The target is the Asp23/Gls24 family envelope stress response protein from Mycoplasmopsis synoviae.

Target sequence: MELTKIKQIFFEVISTIPGIVNINNINGGDKSARLLDRINVKKENEYLSFYVDIDILLGVNVSSLVQEVSQSLHFKFKSSKYKIKEISLFVSGVIYE

Starting minibinder sequence: QNYSFKFRQPTEEGTYSINASGLKLFEQIYELVKKKYPDVSKKELDKRFIEQVMQEFLPENATEEEKEAFKAFLEEILKIIKEKLQ

Backbone model:
């Protein structure tokens, strides 16, 4: 499975999580960078590490968000050769509405 | 400077972490709490800021030791925010 497909799966998972309101540039790239380019996946043979920087809604528990991301990613890859090594969410912003 | 606090719980199938990076996040929360409660004292505002951050980031299964460590971390963050806002 190519890295682009792994990133698409990760983006799909992130997009389904209530309380995530923005995906930030984690590497300080181009301002117009595509959303898939804002997500970082590190592949070491069959080991996958997932990284994303997000803004959240005020009042959402981040530990719960991470658990939902983890459960979805493990489900998506459970029939694959890949093992999840790390899931790391960075929270850089918060929005109140 | 990087003002972050990590909560971790080992799992047999992998690990995960929550990284709140930078002072900017905490400044945003402070300003939002200030806007939400415009008529409270500064002491009460500080208390509500700590309660809000604890609600956002403290895991449900945090130990008392983790809770106290995180609270101490937030007290240091408050000192820094107040120095910058003067």
């Amino acid at each position: 499975m190519e890295l682009t497909k792994i990133k698409q799966i990760f983006f799909e998972v992130i997009s389904t999580i209530p309380g995530i309101v923005n995906i930030n540039n984690i590497n300080g790239g181009d301002k117009s960078a595509r959303l898939l380019d804002r997500i970082n996946v590190k592949k070491e043979n069959e080991y996958l590490s997932f990284y994303v920087d997000i803004d959240i809604l005020l009042g959402v528990n981040v530990s719960s968000l991470v658990q939902e991301v983890s459960q979805s990613l493990h489900f998506k890859f459970k029939s694959s050769k890949y093992k999840i090594k790390e899931i790391s969410l960075f929270v850089s912003g918060v929005i109140y509405e | 400077q990087n003002y972050s606090f990590k909560f971790r719980q080992p799992t047999e199938e992998g690990t995960y972490s929550i990284n709140a990076s930078g002072l900017k996040l905490f400044e945003q929360i402070y300003e939002l709490v200030k806007k939400k409660y415009p008529d409270v004292s500064k002491k009460e505002l500080d208390k509500r800021f700590i309660e809000q951050v604890m609600q956002e980031f403290l895991p449900e299964n945090a130990t008392e030791e983790e809770k106290e460590a995180f609270k101490a971390f937030l007290e240091e963050i408050l000192k820094i925010i107040k120095e910058k806002l003067q």

Every structure and every verdict on binding here came from a prediction of the interface, not from a measurement.

## Candidate 1: Leu58Met

Leu58Met, in a binder loop, ranked lower than the starting design, which remained the template. The leucine had only grazed target Asn61, yet with methionine the binder could not be placed reliably. So faint a contact does not explain the loss.

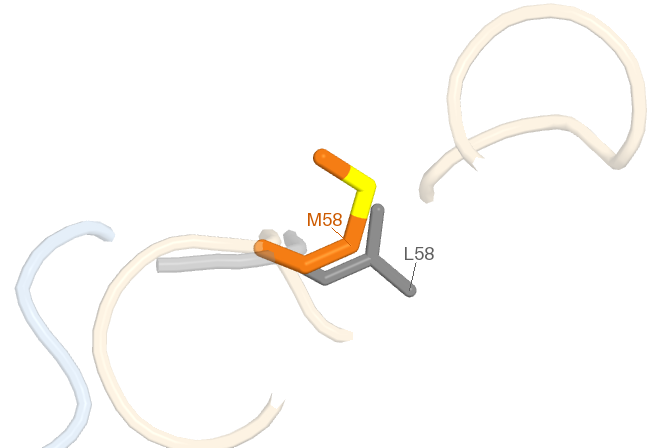
Leu58Met overlaid on the template's pose, with the old side chain gray and the new one orange; target residues, blue in close-ups, are too distant to appear here. Each close-up shows one of several predicted models, with close polar atoms joined by dashes; the description keeps to bonds found in a majority of the models.

## Candidate 2: Gln28Leu

Computed binding went down with Gln28Leu, in the binder's first helix, and the swap was dropped. The glutamine had hydrogen-bonded to the backbone of target Val94. A leucine side chain cannot do that, which may have been the cost, although the variant gave no trustworthy pose to inspect.

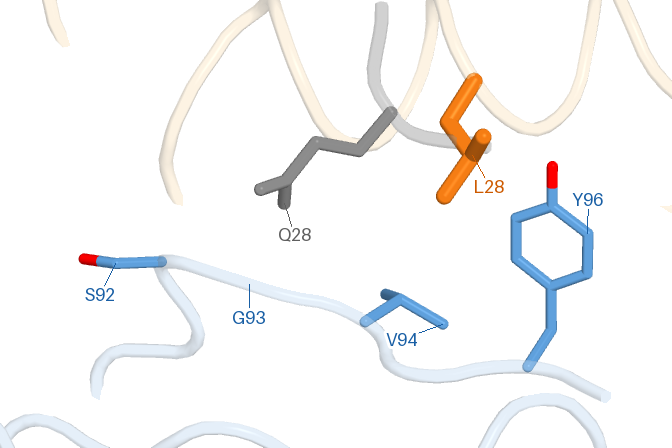
Gln28Leu beside target Ser92, Gly93, Val94 and Tyr96.

## Candidate 3: Leu32Val

Leu32Val, one turn along the same helix, was predicted to be severely damaging and was not kept. The leucine had rested against target Val94 and Tyr96, and the variant's placement was uncertain. Valine is shorter and less at home in a helix, so it plausibly fell short of that hydrophobic patch.

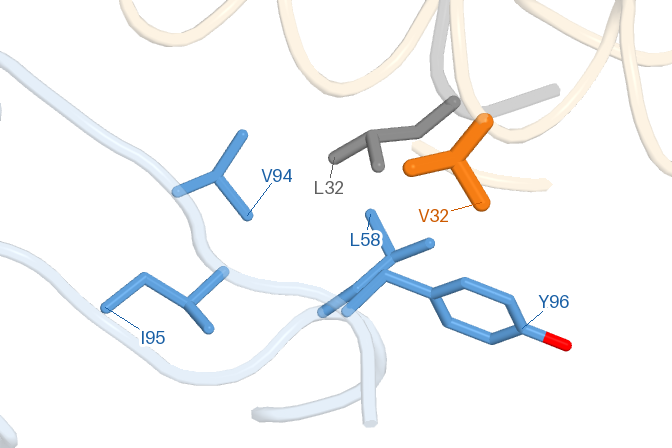
Leu32Val superposed on the template's pose, with target Leu58, Val94, Ile95 and Tyr96.

## Candidate 4: Ile29Ser

Predicted affinity was far lower with Ile29Ser, also in the first helix, so the template stood. The isoleucine had leaned on target Val94, and no convincing complex emerged without it. A small, polar serine probably left that valine poorly covered.

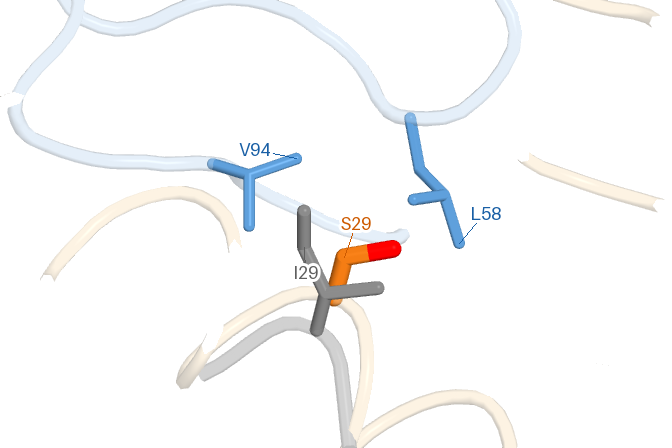
Ile29Ser overlaid on the template's pose, near target Leu58 and Val94.

## Candidate 5: Glu56Gln

Glu56Gln, in the binder's second helix, was predicted to boost binding greatly, and this candidate became the template. The glutamate had lain against target Leu58 and Gly59, hydrogen-bonding to the backbone of Gly59 and Val60 while its own main chain bonded to that of Val62. Glutamine preserved all of this and added a hydrogen bond to the backbone of target Leu57.

A carboxylate can only accept hydrogen bonds, whereas an amide of nearly the same shape can also donate them and is cheaper to bury. That likely suited the exposed backbone around this target loop. Farther off, the backbone of binder Glu13 gained a hydrogen bond to target His74, which may have contributed.

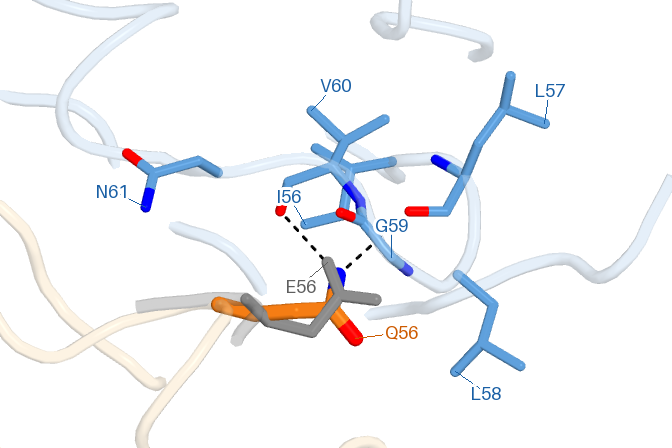
Glu56Gln against the target stretch from Ile56 to Asn61.

## Candidate 6: Gln28Glu

Gln28Glu, in the first helix, ranked far lower than the new template and was discarded. Glutamate hydrogen-bonded to the backbone of target Val94, as glutamine had, so the contacts do not account for the drop. A penalty for partly burying a charge is possible, but only a guess.

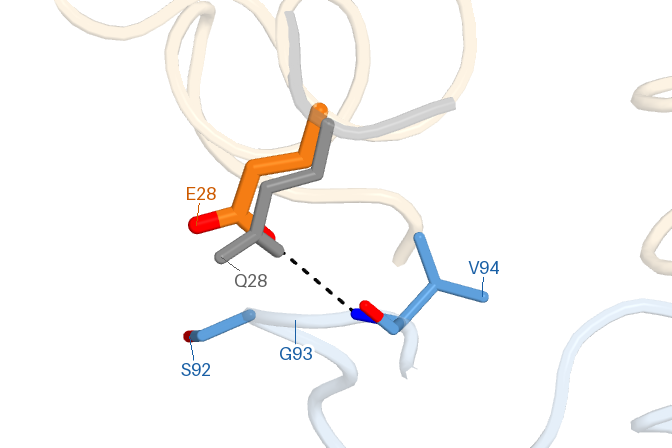
Gln28Glu with target Ser92, Gly93 and Val94.

## Candidate 7: Ser17Val

With Ser17Val, in the binder's second strand, computed binding went up, and the swap joined Glu56Gln in the template. The serine had hydrogen-bonded to target Glu86 and touched Ser88, while its main chain paired with target Ile87 and Leu89. Valine held that pairing, gave up the side-chain hydrogen bond and nestled against both Glu86 and Ser88.

Beta-branched residues favor an extended backbone, so valine may have steadied the strand in the shape needed to pair with the target's. Together with the broader packing, that apparently outweighed the lost polar contact.

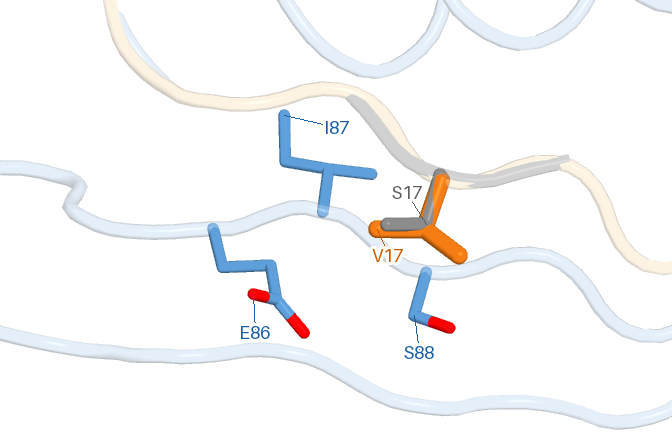
Ser17Val alongside target Glu86, Ile87 and Ser88.

## Candidate 8: Ala20Lys

Ala20Lys, farther along the second strand, was predicted to diminish binding sharply and was rejected. The alanine had just brushed target Val91, and the lysine found no lasting partner. Binder Leu32 picked up contact with target Val94, but the salt bridge from binder Arg8 to target Glu86 disappeared. So did the backbone hydrogen bonds from binder Glu13 to target His74 and from binder Thr15 to target Lys85. The long, charged side chain may have shifted the strand enough to loosen its other end.

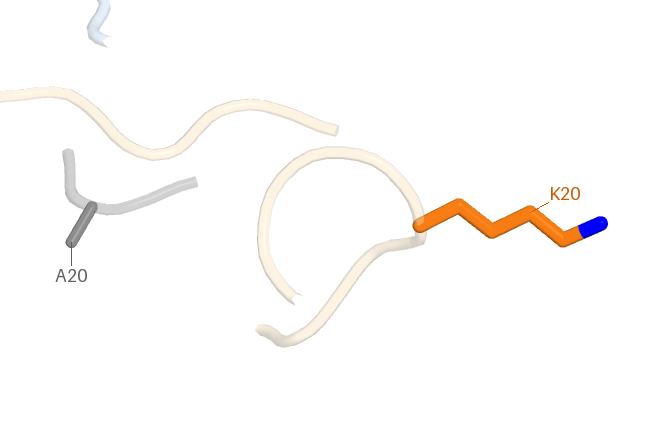
Ala20Lys, with the earlier binder laid onto the new pose and no target residue near enough to draw.

## Candidate 9: Ile18Met

Computed binding went down steeply with Ile18Met, in the same strand, and the isoleucine was retained. It had sat against Val62 and Ser63 of the target helix, and methionine reached both of these plus Val66. The contacts alone therefore give no reason for the loss. Perhaps a flexible side chain braced the strand less well than a beta-branched one.

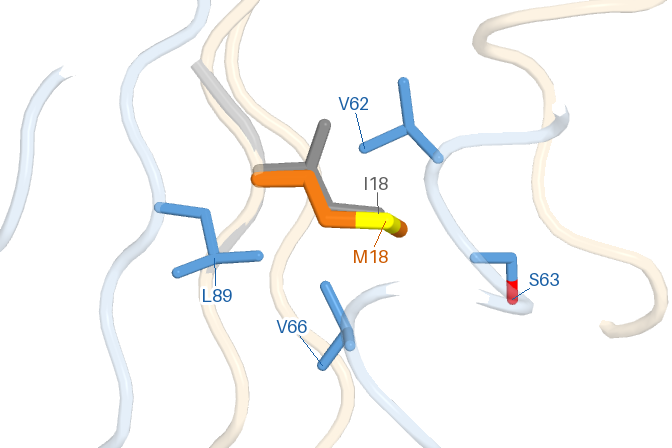
Ile18Met among target Val62, Ser63, Val66 and Leu89.

## Candidate 10: Leu32Ile

Leu32Ile, in the first helix, was predicted to be tolerated, with no real gain, so the template did not change. In this template the leucine lay against target Leu58 and Tyr96, and isoleucine did likewise. Since isoleucine is beta-branched like valine, the earlier Leu32Val result looks more a matter of size than of branching, though the two swaps were made on different templates.

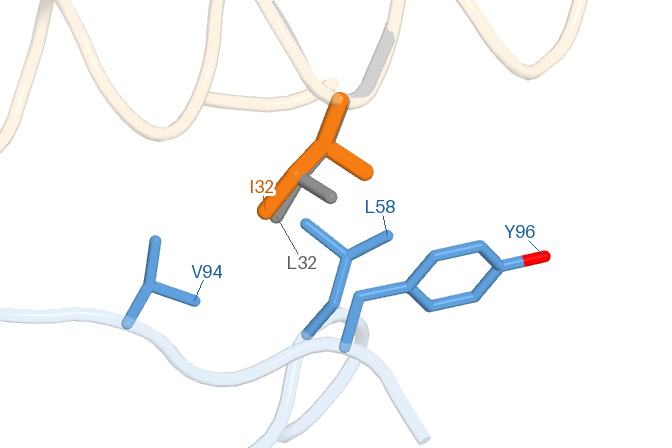
Leu32Ile next to target Leu58, Val94 and Tyr96.

## Candidate 11: Tyr16Lys

Predicted affinity was about the same with Tyr16Lys, in the second strand, and the swap was not adopted. The tyrosine had covered target Val66, Ser70 and Ile87 and hydrogen-bonded to Ser70. Lysine stayed against Val66 and bonded to target Gln67 instead, while binder Leu32 gained contact with target Val94. The lysine's aliphatic stem and polar tip seem to have been a fair trade for the ring and its hydroxyl.

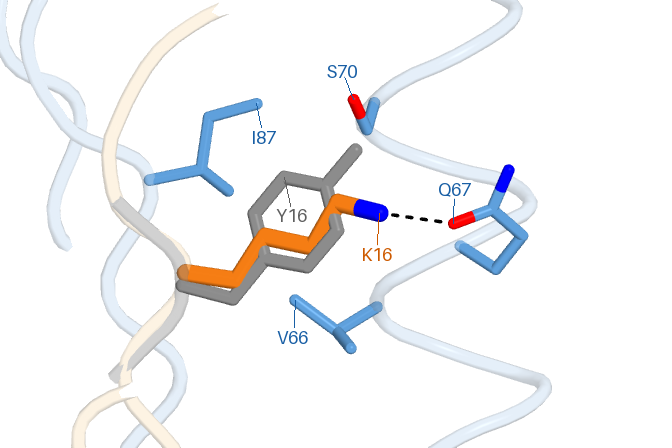
Tyr16Lys facing target Val66, Gln67, Ser70 and Ile87.

## Candidate 12: Gln28Glu

Gln28Glu came up again, now on the template carrying Val17, and ranked about level with it; glutamine stayed. The hydrogen bond to the backbone of target Val94 again survived, and this time binder Leu32 also came into contact with Val94. That may have offset a cost, but it does not clearly explain why the same swap had fared so much worse before. An outcome on one template need not transfer to another.

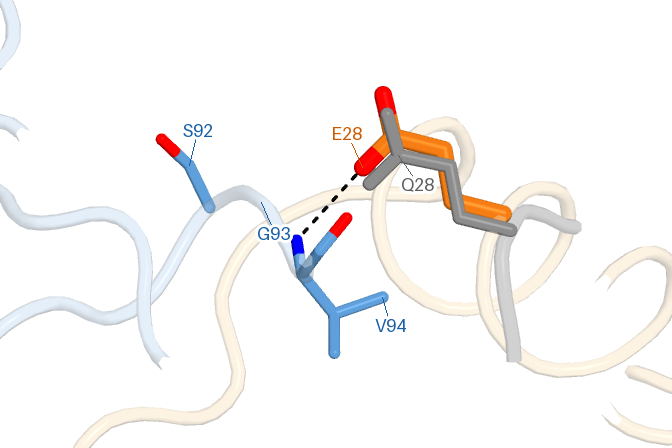
Gln28Glu near target Ser92, Gly93 and Val94.

## Candidate 13: Arg8Met

Arg8Met, in the binder's first strand, was predicted to be highly damaging and was left behind. The arginine had formed a salt bridge with target Glu86, and the variant had no dependable pose. Methionine offers much of the length but none of the charge, which suggests that the ion pair helped anchor this end of the interface.

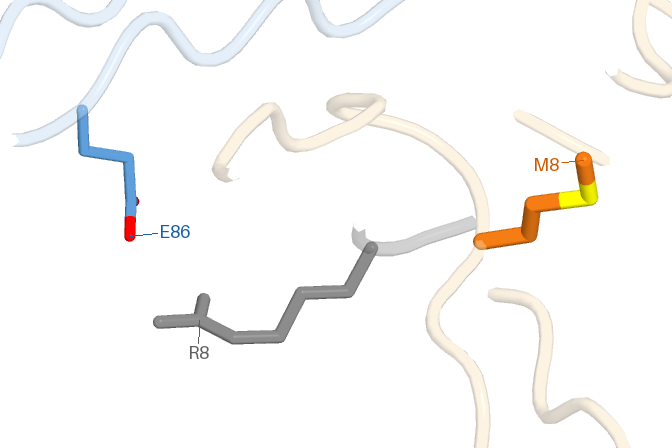
Arg8Met superposed on the template's pose, with target Glu86.

## Candidate 14: Ala20Gly

Ala20Gly, in the second strand, ranked far lower, and the template kept its alanine. Where alanine had lightly touched target Val91, glycine skimmed Phe90 and Val91. Binder Leu32 gained contacts with target Val94 and Ile95, but binder Ser21 lost its main-chain hydrogen bond to target Val91. Glycine's flexibility may have let the strand fray. Both swaps at this position cost backbone pairing, so alanine's role was probably to keep the strand in shape.

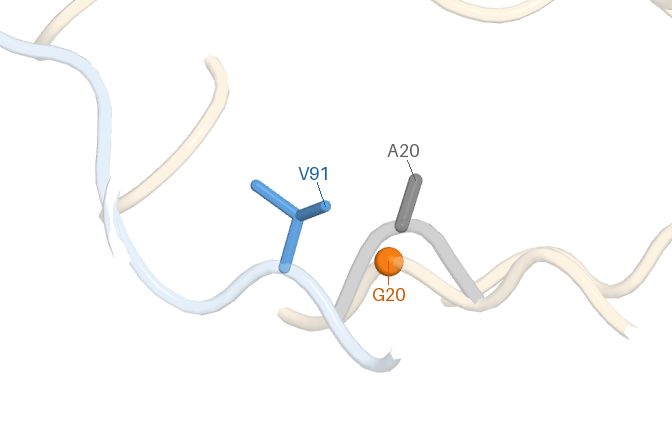
Ala20Gly beside target Val91.

## Candidate 15: Glu76Lys

Glu76Lys, in the binder's third helix, left computed binding essentially unchanged and was not carried forward. Neither side chain made persistent contact with the target, which is presumably why even a charge reversal mattered so little.

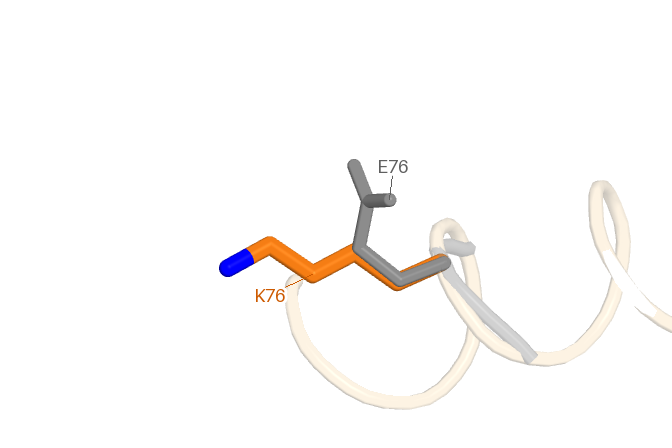
Glu76Lys, with no target residue close enough to be shown.

## Candidate 16: Leu25Lys

Leu25Lys, in the first helix, was predicted to be tolerated but not advantageous, and the template stood. The leucine had stretched across target Val91, Ser92, Gly93 and Val94. Lysine still lay against Val91 and Gly93, hydrogen-bonded to the Val91 backbone and made a main-chain bond with Ser92. Meanwhile binder Ser21 lost its pairing with target Val91, so the polar gains appear to have roughly balanced the losses.

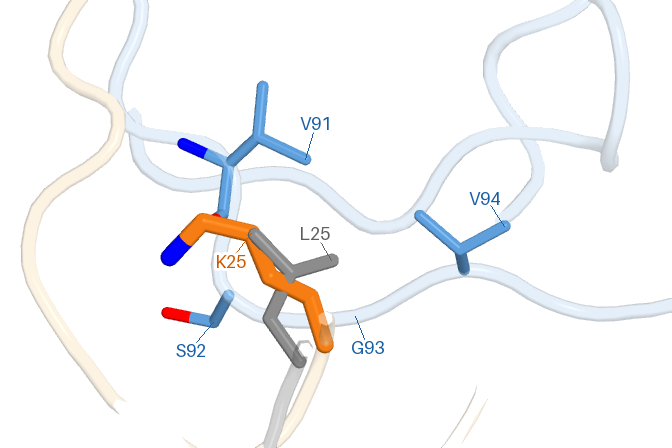
Leu25Lys over target Val91, Ser92, Gly93 and Val94.

## The final design

The best design overall was candidate 7, carrying Ser17Val/Glu56Gln. It ranked far higher than the starting design, and its interface was predicted with confidence.

Final sequence: QNYSFKFRQPTEEGTYVINASGLKLFEQIYELVKKKYPDVSKKELDKRFIEQVMQQFLPENATEEEKEAFKAFLEEILKIIKEKLQ

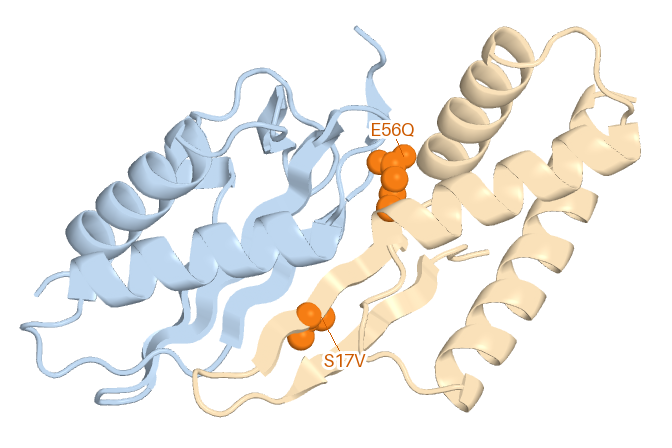
The whole final complex, with the target pale blue, the binder pale orange and the side chains from Ser17Val/Glu56Gln as orange spheres.

## What this target wants from a binder

The predictions favor a binder strand, here positions 15 to 21, that pairs backbone to backbone with the target from Lys85 to Val91. Beta-branched hydrophobic residues did best at binder positions 17 and 18, and alanine at 20. Methionine at 18 and lysine or glycine at 20 are the ones to avoid. Position 16 accepted tyrosine or lysine against the target helix, while the first strand appears to need the positive charge of Arg8 opposite target Glu86.

At binder position 56, the predictions strongly favor a neutral amide over a carboxylate, hydrogen-bonding to the backbone of target Leu57, Gly59 and Val60. Binder Gln52, Gln55 and Phe57 also contacted the target around this site, but were never varied.

Along the first helix, they favor substantial hydrophobic side chains against target Leu58, Val94 and Tyr96: isoleucine rather than serine at binder position 29, and leucine or isoleucine rather than valine at 32. Glutamine was the safest choice at 28, where leucine ranked lower and glutamate was erratic, and position 25 took either leucine or lysine. Binder Leu58 is best left alone too, since it showed, like Ala20, that a residue hardly touching the target can still matter to predicted binding.